Q: The target is a TY-Chap N-terminal domain-containing protein from Thermomonosporaceae.

Target sequence: MEWETFAAELADDLADLPAGALLVISEREEGGRFTQFAQEDDALLAYLCDNTFLQPEDHASPEARRLIEAAGWNAPDPRRGRDDWWYRLPWPSPSADYRRLTGMIVTAFRDGYGIPSPEGWTYRAWNEREGNAPLTLPSLDLHQVPLR

Starting minibinder sequence: NRILREQVETLQESEGEFTVFDVRRHHKLLRNSGIFDPDDPEDRELYVDIFAAQLGLVPPEDREAVLEILEEEYREAVYERFLENQ

Predicted starting complex, target first:
Amino acid sequence: MEWETFAAELADDLADLPAGALLVISEREEGGRFTQFAQEDDALLAYLCDNTFLQPEDHASPEARRLIEAAGWNAPDPRRGRDDWWYRLPWPSPSADYRRLTGMIVTAFRDGYGIPSPEGWTYRAWNEREGNAPLTLPSLDLHQVPLR
Amino acid sequence: NRILREQVETLQESEGEFTVFDVRRHHKLLRNSGIFDPDDPEDRELYVDIFAAQLGLVPPEDREAVLEILEEEYREAVYERFLENQ
Repeated sequence: MEWETFAAELADDLADLPAGALLVISEREEGGRFTQFAQEDDALLAYLCDNTFLQPEDHASPEARRLIEAAGWNAPDPRRGRDDWWYRLPWPSPSADYRRLTGMIVTAFRDGYGIPSPEGWTYRAWNEREGNAPLTLPSLDLHQVPLR
Repeated sequence: NRILREQVETLQESEGEFTVFDVRRHHKLLRNSGIFDPDDPEDRELYVDIFAAQLGLVPPEDREAVLEILEEEYREAVYERFLENQ
């Protein structure tokens, strides 16, 4: 899978998330670079890893961090408990806004972190309002891992 | 209903263009969310405000298709509110 296909498929799935949905997409089940989403009643909250929880070999350079910020991400705010880049997309939003968000994700991973493709990446998704019931994303062609 | 009022404000402030599919998705999610109570008069008014605002954000050629997504009982009120917003 290429980053452009990843962006298109993810945008379709994000636009259809029910309230209470949580989604984690990561390079590895442990310690990989990642993006996360929480679908609230009034917004989709998106998060993208910064260096805090990454091994040194996976860190974004200062130049990469400037690129991520320029793409539209809000900087981490540790004083508010936010160690990651973040973005709030109001709900409801048009499909073009979801595509812009997944474009920001691709810019961060491909151009910022220097990751050539999402090959081998996995996701887990669940609905915390439905007893943490697993969610399967209908469009995104990544391996789904169990919640355990 | 604060959540529905926030949706009205979001749509009234939006500069984005919604497609018929975007409206259908939003309508389906709203109906299935448990947030909207069709027996509550305030919620019914907010529903009208929401979809009247969305109607103004779709291309003019798509507005009839958007109205057809909505329950019959709301179509006239939504269209009238859309005209008031113009």

A: Every verdict on binding here is calculated from a predicted structure, so neither structures nor outcomes are measured.

Q: Is a variant with valine in place of the binder's Phe18 and serine in place of Asp22 a stronger binder?

A: Phe18, in a loop, lies against target Pro92, Ser93 and Pro94. Asp22, in helix 2, touches target Pro94 and hydrogen-bonds to Ser95. Predicted binding is far weaker, with no reliable placement on the target. Both side chains shrink, probably loosening their hold on this stretch.

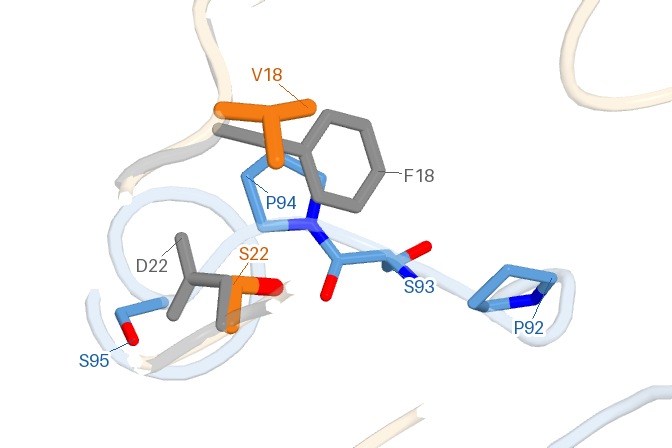
Valine and serine (orange) in place of Phe18 and Asp22 (gray), overlaid on the earlier pose beside target Pro92 through Ser95 (blue). Here and below, any dashes link polar atoms that lie close in one sampled model; only those that persist from model to model count as bonds in the text.

Q: Would tyrosine in place of Phe18 and asparagine in place of His26 hurt the starting design's binding?

A: Phe18 covers target Pro92 through Pro94, while His26, in helix 2, meets target Trp91 and Pro92. The pair is predicted to help, and this variant becomes the incumbent. Tyr18 hydrogen-bonds to the target's Pro92 backbone, and Asn26 keeps the Trp91 contact. Binder Gln7 gains a bond to the target's Asp41 backbone, and binder Thr10 reaches target Pro90. The new hydroxyl plausibly contributes, though neither replacement is tested alone.

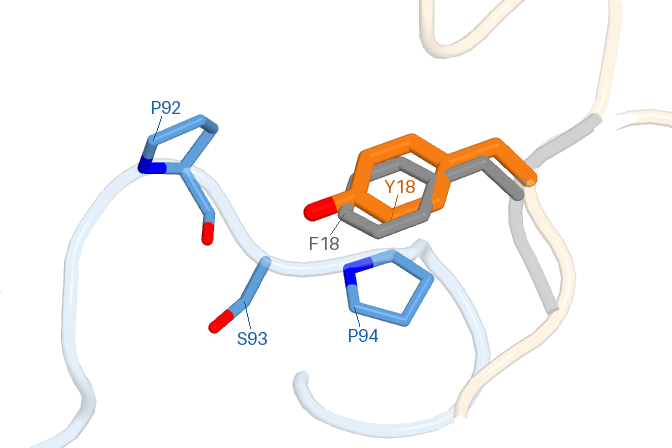
Tyrosine in place of Phe18, beside target Pro92, Ser93 and Pro94.

Q: Is asparagine in place of Gln7, with glycine in place of Asn26, predicted to strengthen or weaken binding?

A: Gln7, in helix 1, bonds to the target's Asp41 backbone and touches Trp91 and Pro92; Asn26 also meets Trp91. The variant is predicted to weaken binding greatly and finds no dependable pose. Asparagine may fall short of the backbone, while glycine removes a side chain and may destabilize helix 2.

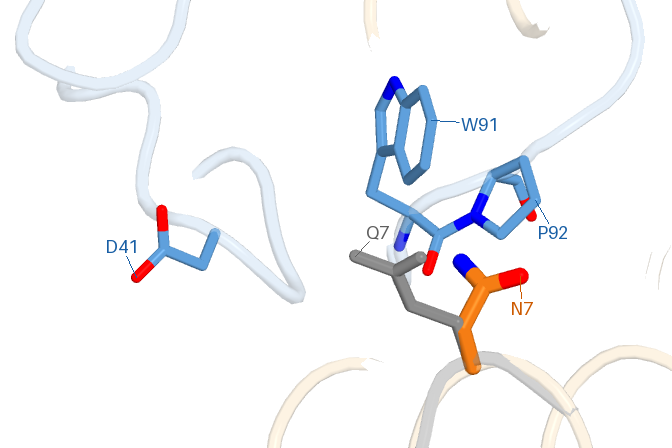
Asparagine in place of Gln7, overlaid on the earlier pose near target Asp41, Trp91 and Pro92.

Q: Does lysine in place of Arg25, with valine in place of Ile35, gain or lose affinity?

A: Arg25, in helix 2, rests on target Ala15 and Asp16 and bonds to the backbones of Ala15 and Ser93. Ile35, in a loop, touches target Asp41. The variant loses much of its predicted affinity, and its placement is uncertain. Lysine keeps the charge but may not bridge two backbone sites as arginine's branched tip does.

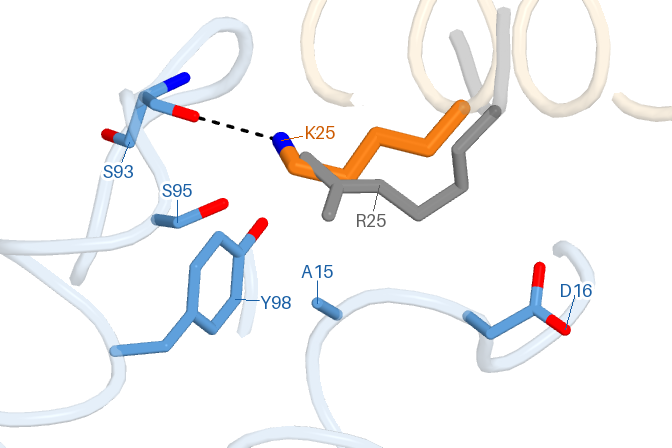
Lysine in place of Arg25, near target Ala15, Asp16 and Ser93.

Q: Is the binder stronger with methionine in place of Tyr18 and asparagine in place of Arg25?

A: Both original residues bond to target backbone, Tyr18 at Pro92 and Arg25 at Ala15 and Ser93. The variant is modelled as much weaker, without a trustworthy pose. Methionine lacks the ring and hydroxyl, and asparagine probably lacks the reach.

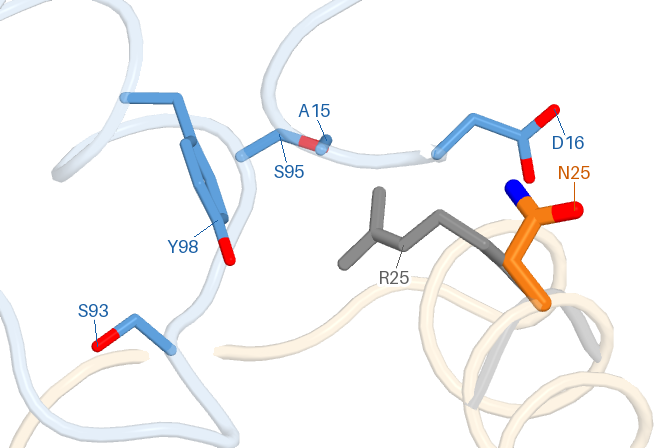
Asparagine in place of Arg25, overlaid on the earlier pose near target Ala15, Asp16 and Ser93.

Q: Would aspartate in place of Glu6 and valine in place of Asp22 hurt?

A: Glu6, in helix 1, sits near the similarly charged target Asp42, and Asp22 bonds to the side chain and backbone of target Ser95. Yes, this is predicted to hurt badly, leaving no settled pose. Valine's side chain cannot form those bonds, and aspartate presumably preserves the repulsion.

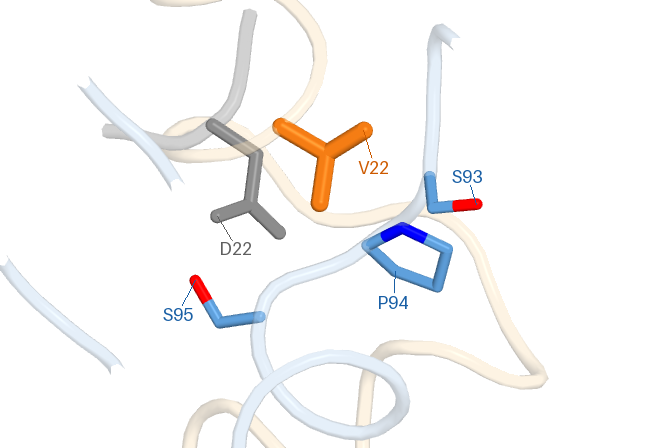
Valine in place of Asp22, overlaid on the earlier pose beside target Ser93, Pro94 and Ser95.

Q: Should tryptophan in place of Tyr18 and methionine in place of Ile35 strengthen or weaken binding?

A: Tyr18 bonds to the target's Pro92 backbone, and Ile35 touches target Asp41. Predicted binding weakens sharply. Trp18 covers target Pro92 through Pro94 without that bond, and Met35 moves to target Trp91. Binder Gln7 and Arg25 each lose a backbone bond too. These losses apparently outweigh gains that include a salt bridge from binder Arg2 to target Asp41.

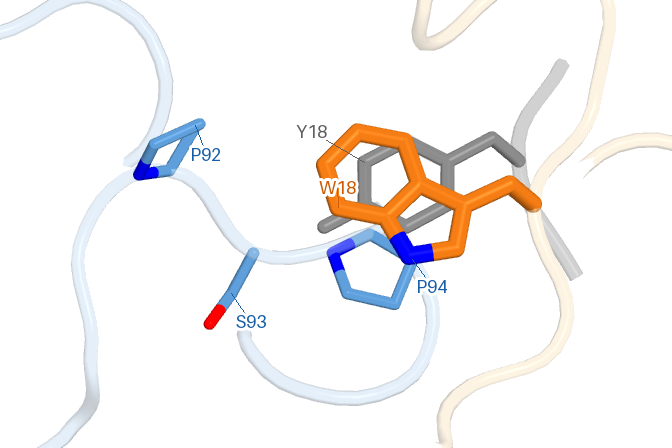
Tryptophan in place of Tyr18, beside target Pro92, Ser93 and Pro94.

Q: Explain whether phenylalanine in place of Tyr18, with glutamine in place of Arg31, gains or loses affinity.

A: Tyr18 holds the target's Pro92 backbone, whereas Arg31, in helix 2, has no lasting target contact. The computed loss is large. Phe18 still lies along target Pro92 through Pro94, and Gln31 stays out of the interface, so the missing hydroxyl is the likelier cause.

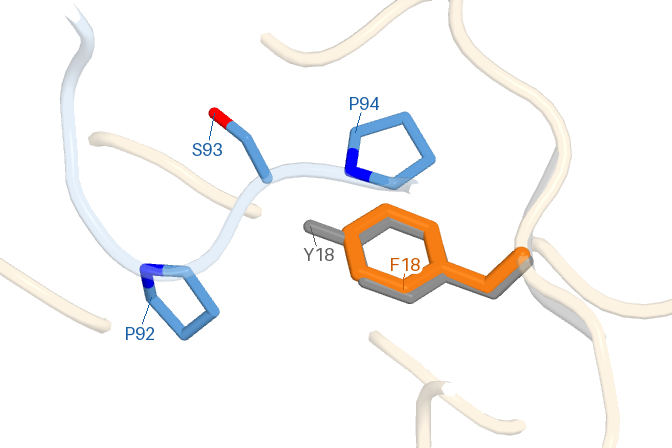
Phenylalanine in place of Tyr18, beside target Pro92, Ser93 and Pro94.

Q: Is a variant with isoleucine in place of Asp22 and tyrosine in place of Ile35 stronger?

A: Asp22 bonds to target Ser95, and Ile35 leans on target Asp41. Binding is expected to be far weaker, and no convincing pose emerges. Losing the Ser95 bonds could explain this, though tyrosine's bulk may also interfere.

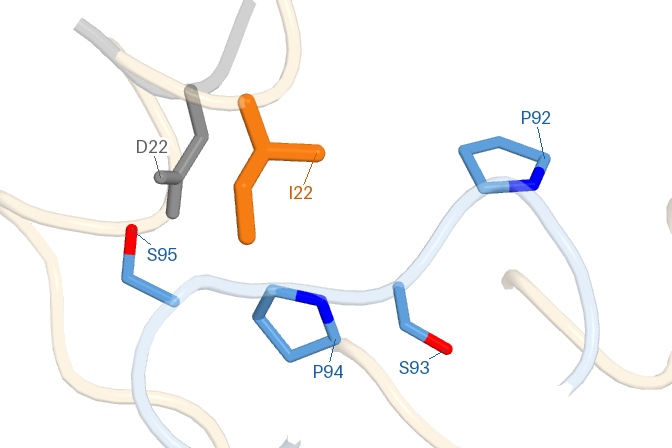
Isoleucine in place of Asp22, overlaid on the earlier pose beside target Pro92 through Ser95.

Q: Would tyrosine in place of Leu11 and glutamate in place of Asn26 hurt how the binder sticks?

A: Leu11, in helix 1, touches target Pro92, and Asn26 touches target Trp91. Yes, the predicted harm is severe, with the pose unresolved. A larger ring and a new charge may both fit poorly against this mostly nonpolar patch.

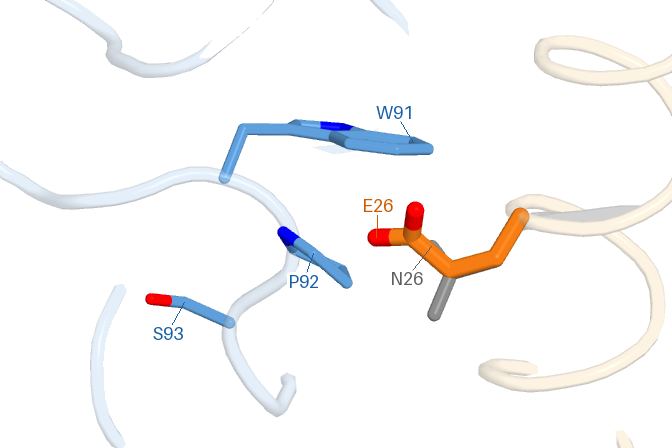
Glutamate in place of Asn26, overlaid on the earlier pose near target Trp91, Pro92 and Ser93.

Q: Is phenylalanine in place of Leu29, with glutamate in place of Arg31, predicted to strengthen or weaken binding?

A: Leu29, in helix 2, meets target Asp16 and Trp91; Arg31 has no consistent target partner. The variant is predicted to strengthen binding and becomes the incumbent. Phe29 spreads across target Pro18, Ala19, Gln39, Asp41 and Trp91, and binder Leu30 now reaches Trp91 too. The broad ring probably fills this site better, although Glu31, still without a contact, could contribute indirectly.

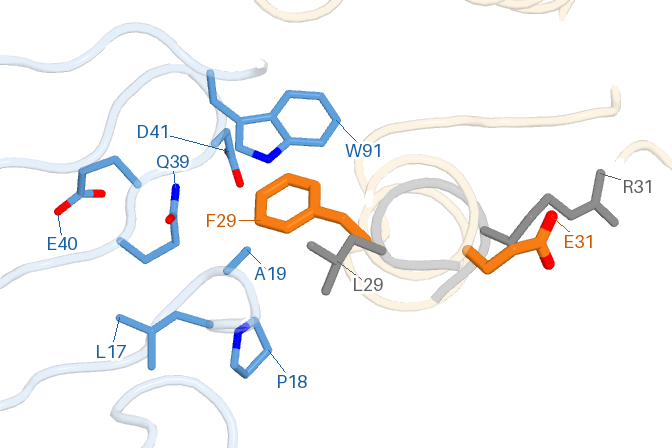
Phenylalanine and glutamate in place of Leu29 and Arg31, with target Pro18, Ala19, Gln39, Asp41 and Trp91.

Q: Does arginine in place of Glu6, with valine in place of Ile35, gain or lose affinity?

A: Glu6 only grazes target Asp42, and Ile35 touches target Asp41. The variant gains predicted affinity and takes over as incumbent. Arg6 lies against Asp42, while Val35 keeps the Asp41 contact. A positive charge plausibly suits this acidic loop, despite target Arg88 nearby. Valine's acceptance here also suggests that lysine at position 25 explains the loss when those two are paired.

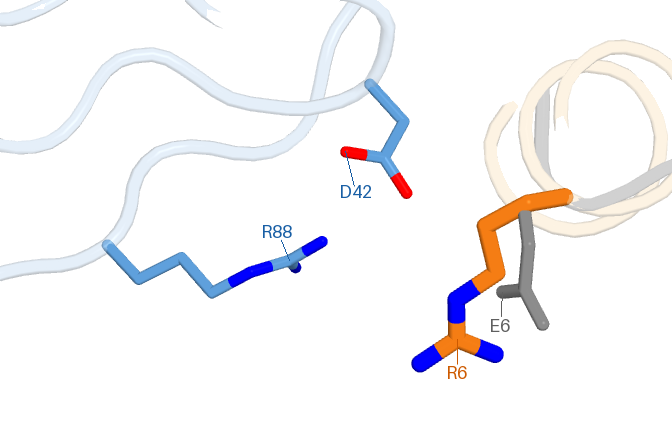
Arginine in place of Glu6, near target Asp42 and Arg88.

Q: Is the binder stronger with phenylalanine in place of Tyr18 and glutamine in place of Asn26?

A: Tyr18 bonds to the target's Pro92 backbone, and Asn26 meets target Trp91. No, it is predicted to be weaker. Phe18 retains the packing and Gln26 adds contact with Pro92, but that seemingly cannot repay the lost hydrogen bond.

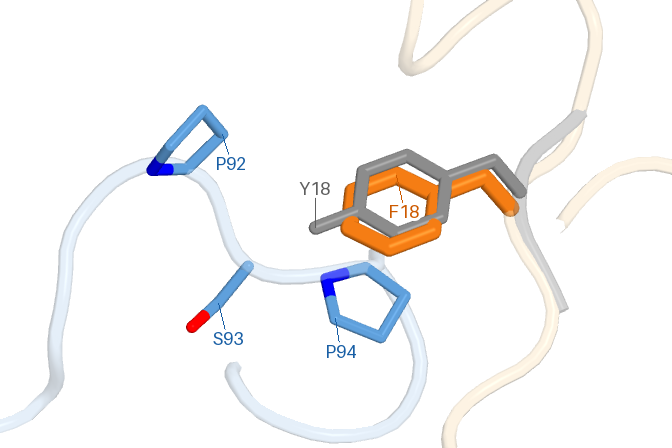
Phenylalanine in place of Tyr18, with target Pro92 through Pro94.

Q: Would tyrosine in place of the binder's Gly16 and arginine in place of Phe29 hurt?

A: Gly16, in a loop, just brushes target Pro94, while Phe29 spans target Pro18, Ala19, Gln39, Asp41 and Trp91. Yes, modelled binding falls steeply. Tyr16 touches target Pro94 and Asp97 and bonds to Arg100. Arg29 bonds to the target's Glu40 backbone but keeps only Gln39 and Trp91 of the ring's partners. The lost packing may matter more than the added bonds.

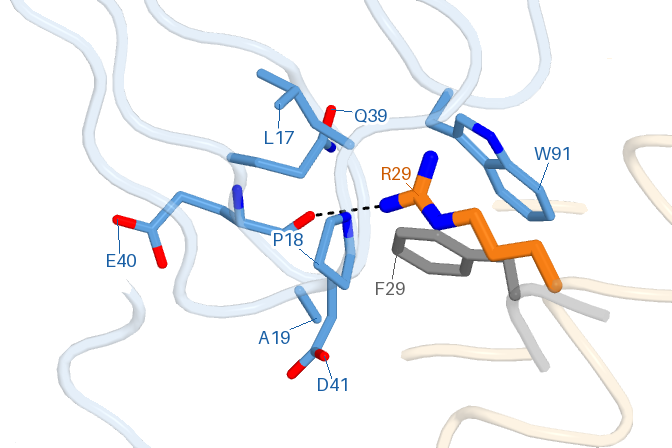
Arginine in place of Phe29, near target Pro18, Ala19, Gln39, Glu40 and Trp91.

Q: Should asparagine in place of Tyr18 and aspartate in place of Ser33 strengthen or weaken binding?

A: Tyr18 lines target Pro92 through Pro94; Ser33, in helix 2, skims target Ala19, Asp41 and Arg129. Binding is predicted to weaken greatly, with no credible pose. Asparagine is probably too short to stand in for tyrosine, and aspartate may repel Asp41.

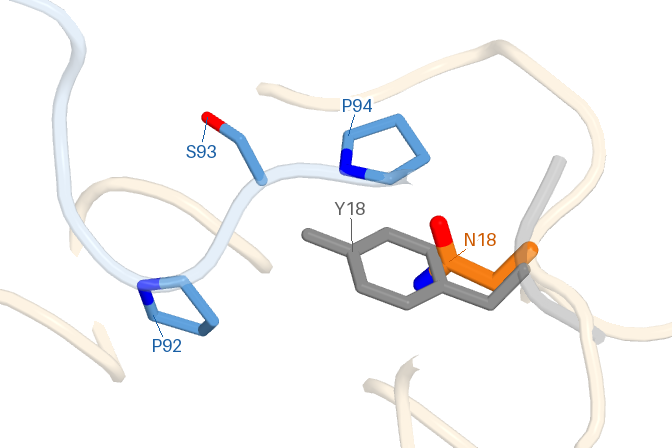
Asparagine in place of Tyr18, overlaid on the earlier pose beside target Pro92 through Pro94.

Q: Explain whether tyrosine in place of Phe29, with alanine in place of Leu30, gains or loses affinity.

A: Phe29 stretches between target Pro18 and Trp91, and its helix neighbor Leu30 also touches Trp91. The variant loses predicted affinity. Tyr29 bonds to the target's Glu40 and Asp41 backbones but leaves Pro18, while Ala30 still meets Trp91. Helix 1 contacts shift, with binder Arg6 leaving target Asp42. Either the hydroxyl or the smaller alanine might reseat the binder unfavorably.

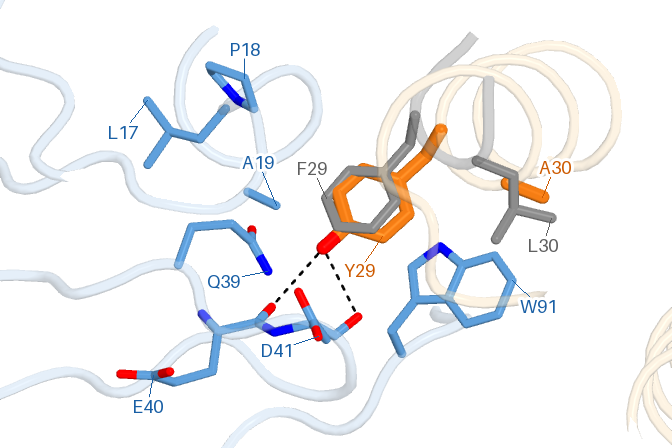
Tyrosine and alanine in place of Phe29 and Leu30, near target Pro18, Glu40, Asp41 and Trp91.

Q: Is a variant with phenylalanine in place of Ile3 and histidine in place of Arg25 stronger?

A: Ile3, in helix 1, touches target Asp41, and Arg25 rests on target Ala15 and Asp16. No, it is computed to be far weaker. Phe3 adds target Asp42, and His25 bonds to Asp16 but loses Ala15. Binder Thr10 also leaves target Pro90. Arginine's reach and charge may be missed, though the contacts hardly explain so large a drop.

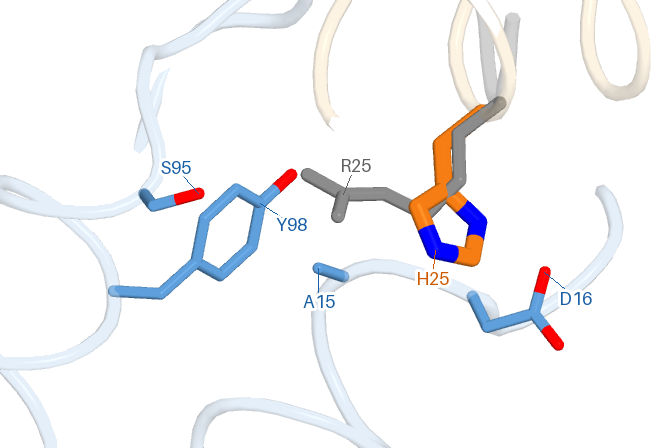
Histidine in place of Arg25, near target Ala15, Asp16, Ser95 and Tyr98.

Q: Would valine in place of Ile3 and isoleucine in place of Phe29 hurt?

A: Ile3 meets target Asp41, and Phe29 covers target Pro18, Ala19, Gln39, Asp41 and Trp91. Yes, this is predicted to hurt. Val3 keeps its contact, but Ile29 reaches only target Asp16 and Trp91, as leucine does there. That points to the ring's wider coverage as the likely difference.

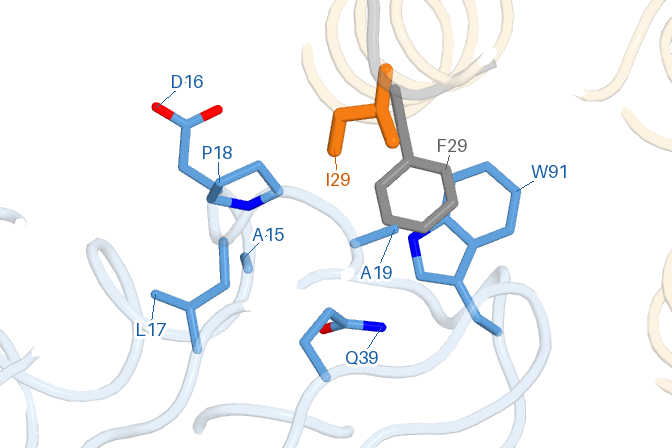
Isoleucine in place of Phe29, near target Asp16, Pro18, Ala19, Gln39 and Trp91.

Q: Which design is best overall?

A: The incumbent carrying Arg6, Tyr18, Asn26, Phe29, Glu31 and Val35 is predicted to bind far better than the start, with a confidently modelled interface.

Its sequence: NRILRRQVETLQESEGEYTVFDVRRNHKFLENSGVFDPDDPEDRELYVDIFAAQLGLVPPEDREAVLEILEEEYREAVYERFLENQ

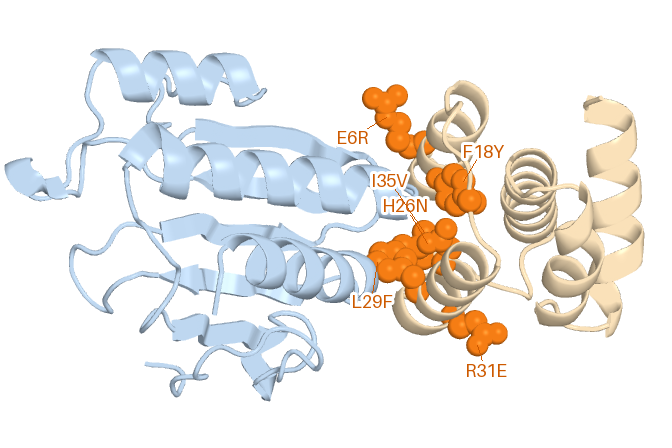
The final complex, with the target pale blue, the binder pale orange and side chains that differ from the start as orange spheres.

Q: What does this target want from a binder?

A: The predictions favor a binder that surrounds the target's Trp91 through Ser95. Binder position 18 prefers tyrosine, apparently for both its ring and its bond to the Pro92 backbone. Position 29 prefers phenylalanine, spanning target Pro18 and Trp91. The favored design also keeps Asp22 bonded to target Ser95, the long Arg25 beside target Ala15 and Asp16, and Gln7 reaching the target's Asp41 backbone. Compact, neutral Asn26 and nonpolar Leu11 and Leu30 sit against target Trp91 or Pro92, and a positive residue at position 6 appears to suit target Asp42.

Because the replacements come in pairs, these individual preferences are inferences. The predictions disfavor variants that replace Tyr18, put a hydrophobic residue at 22, shorten Arg25 or trade away Phe29, even when new hydrogen bonds form in exchange.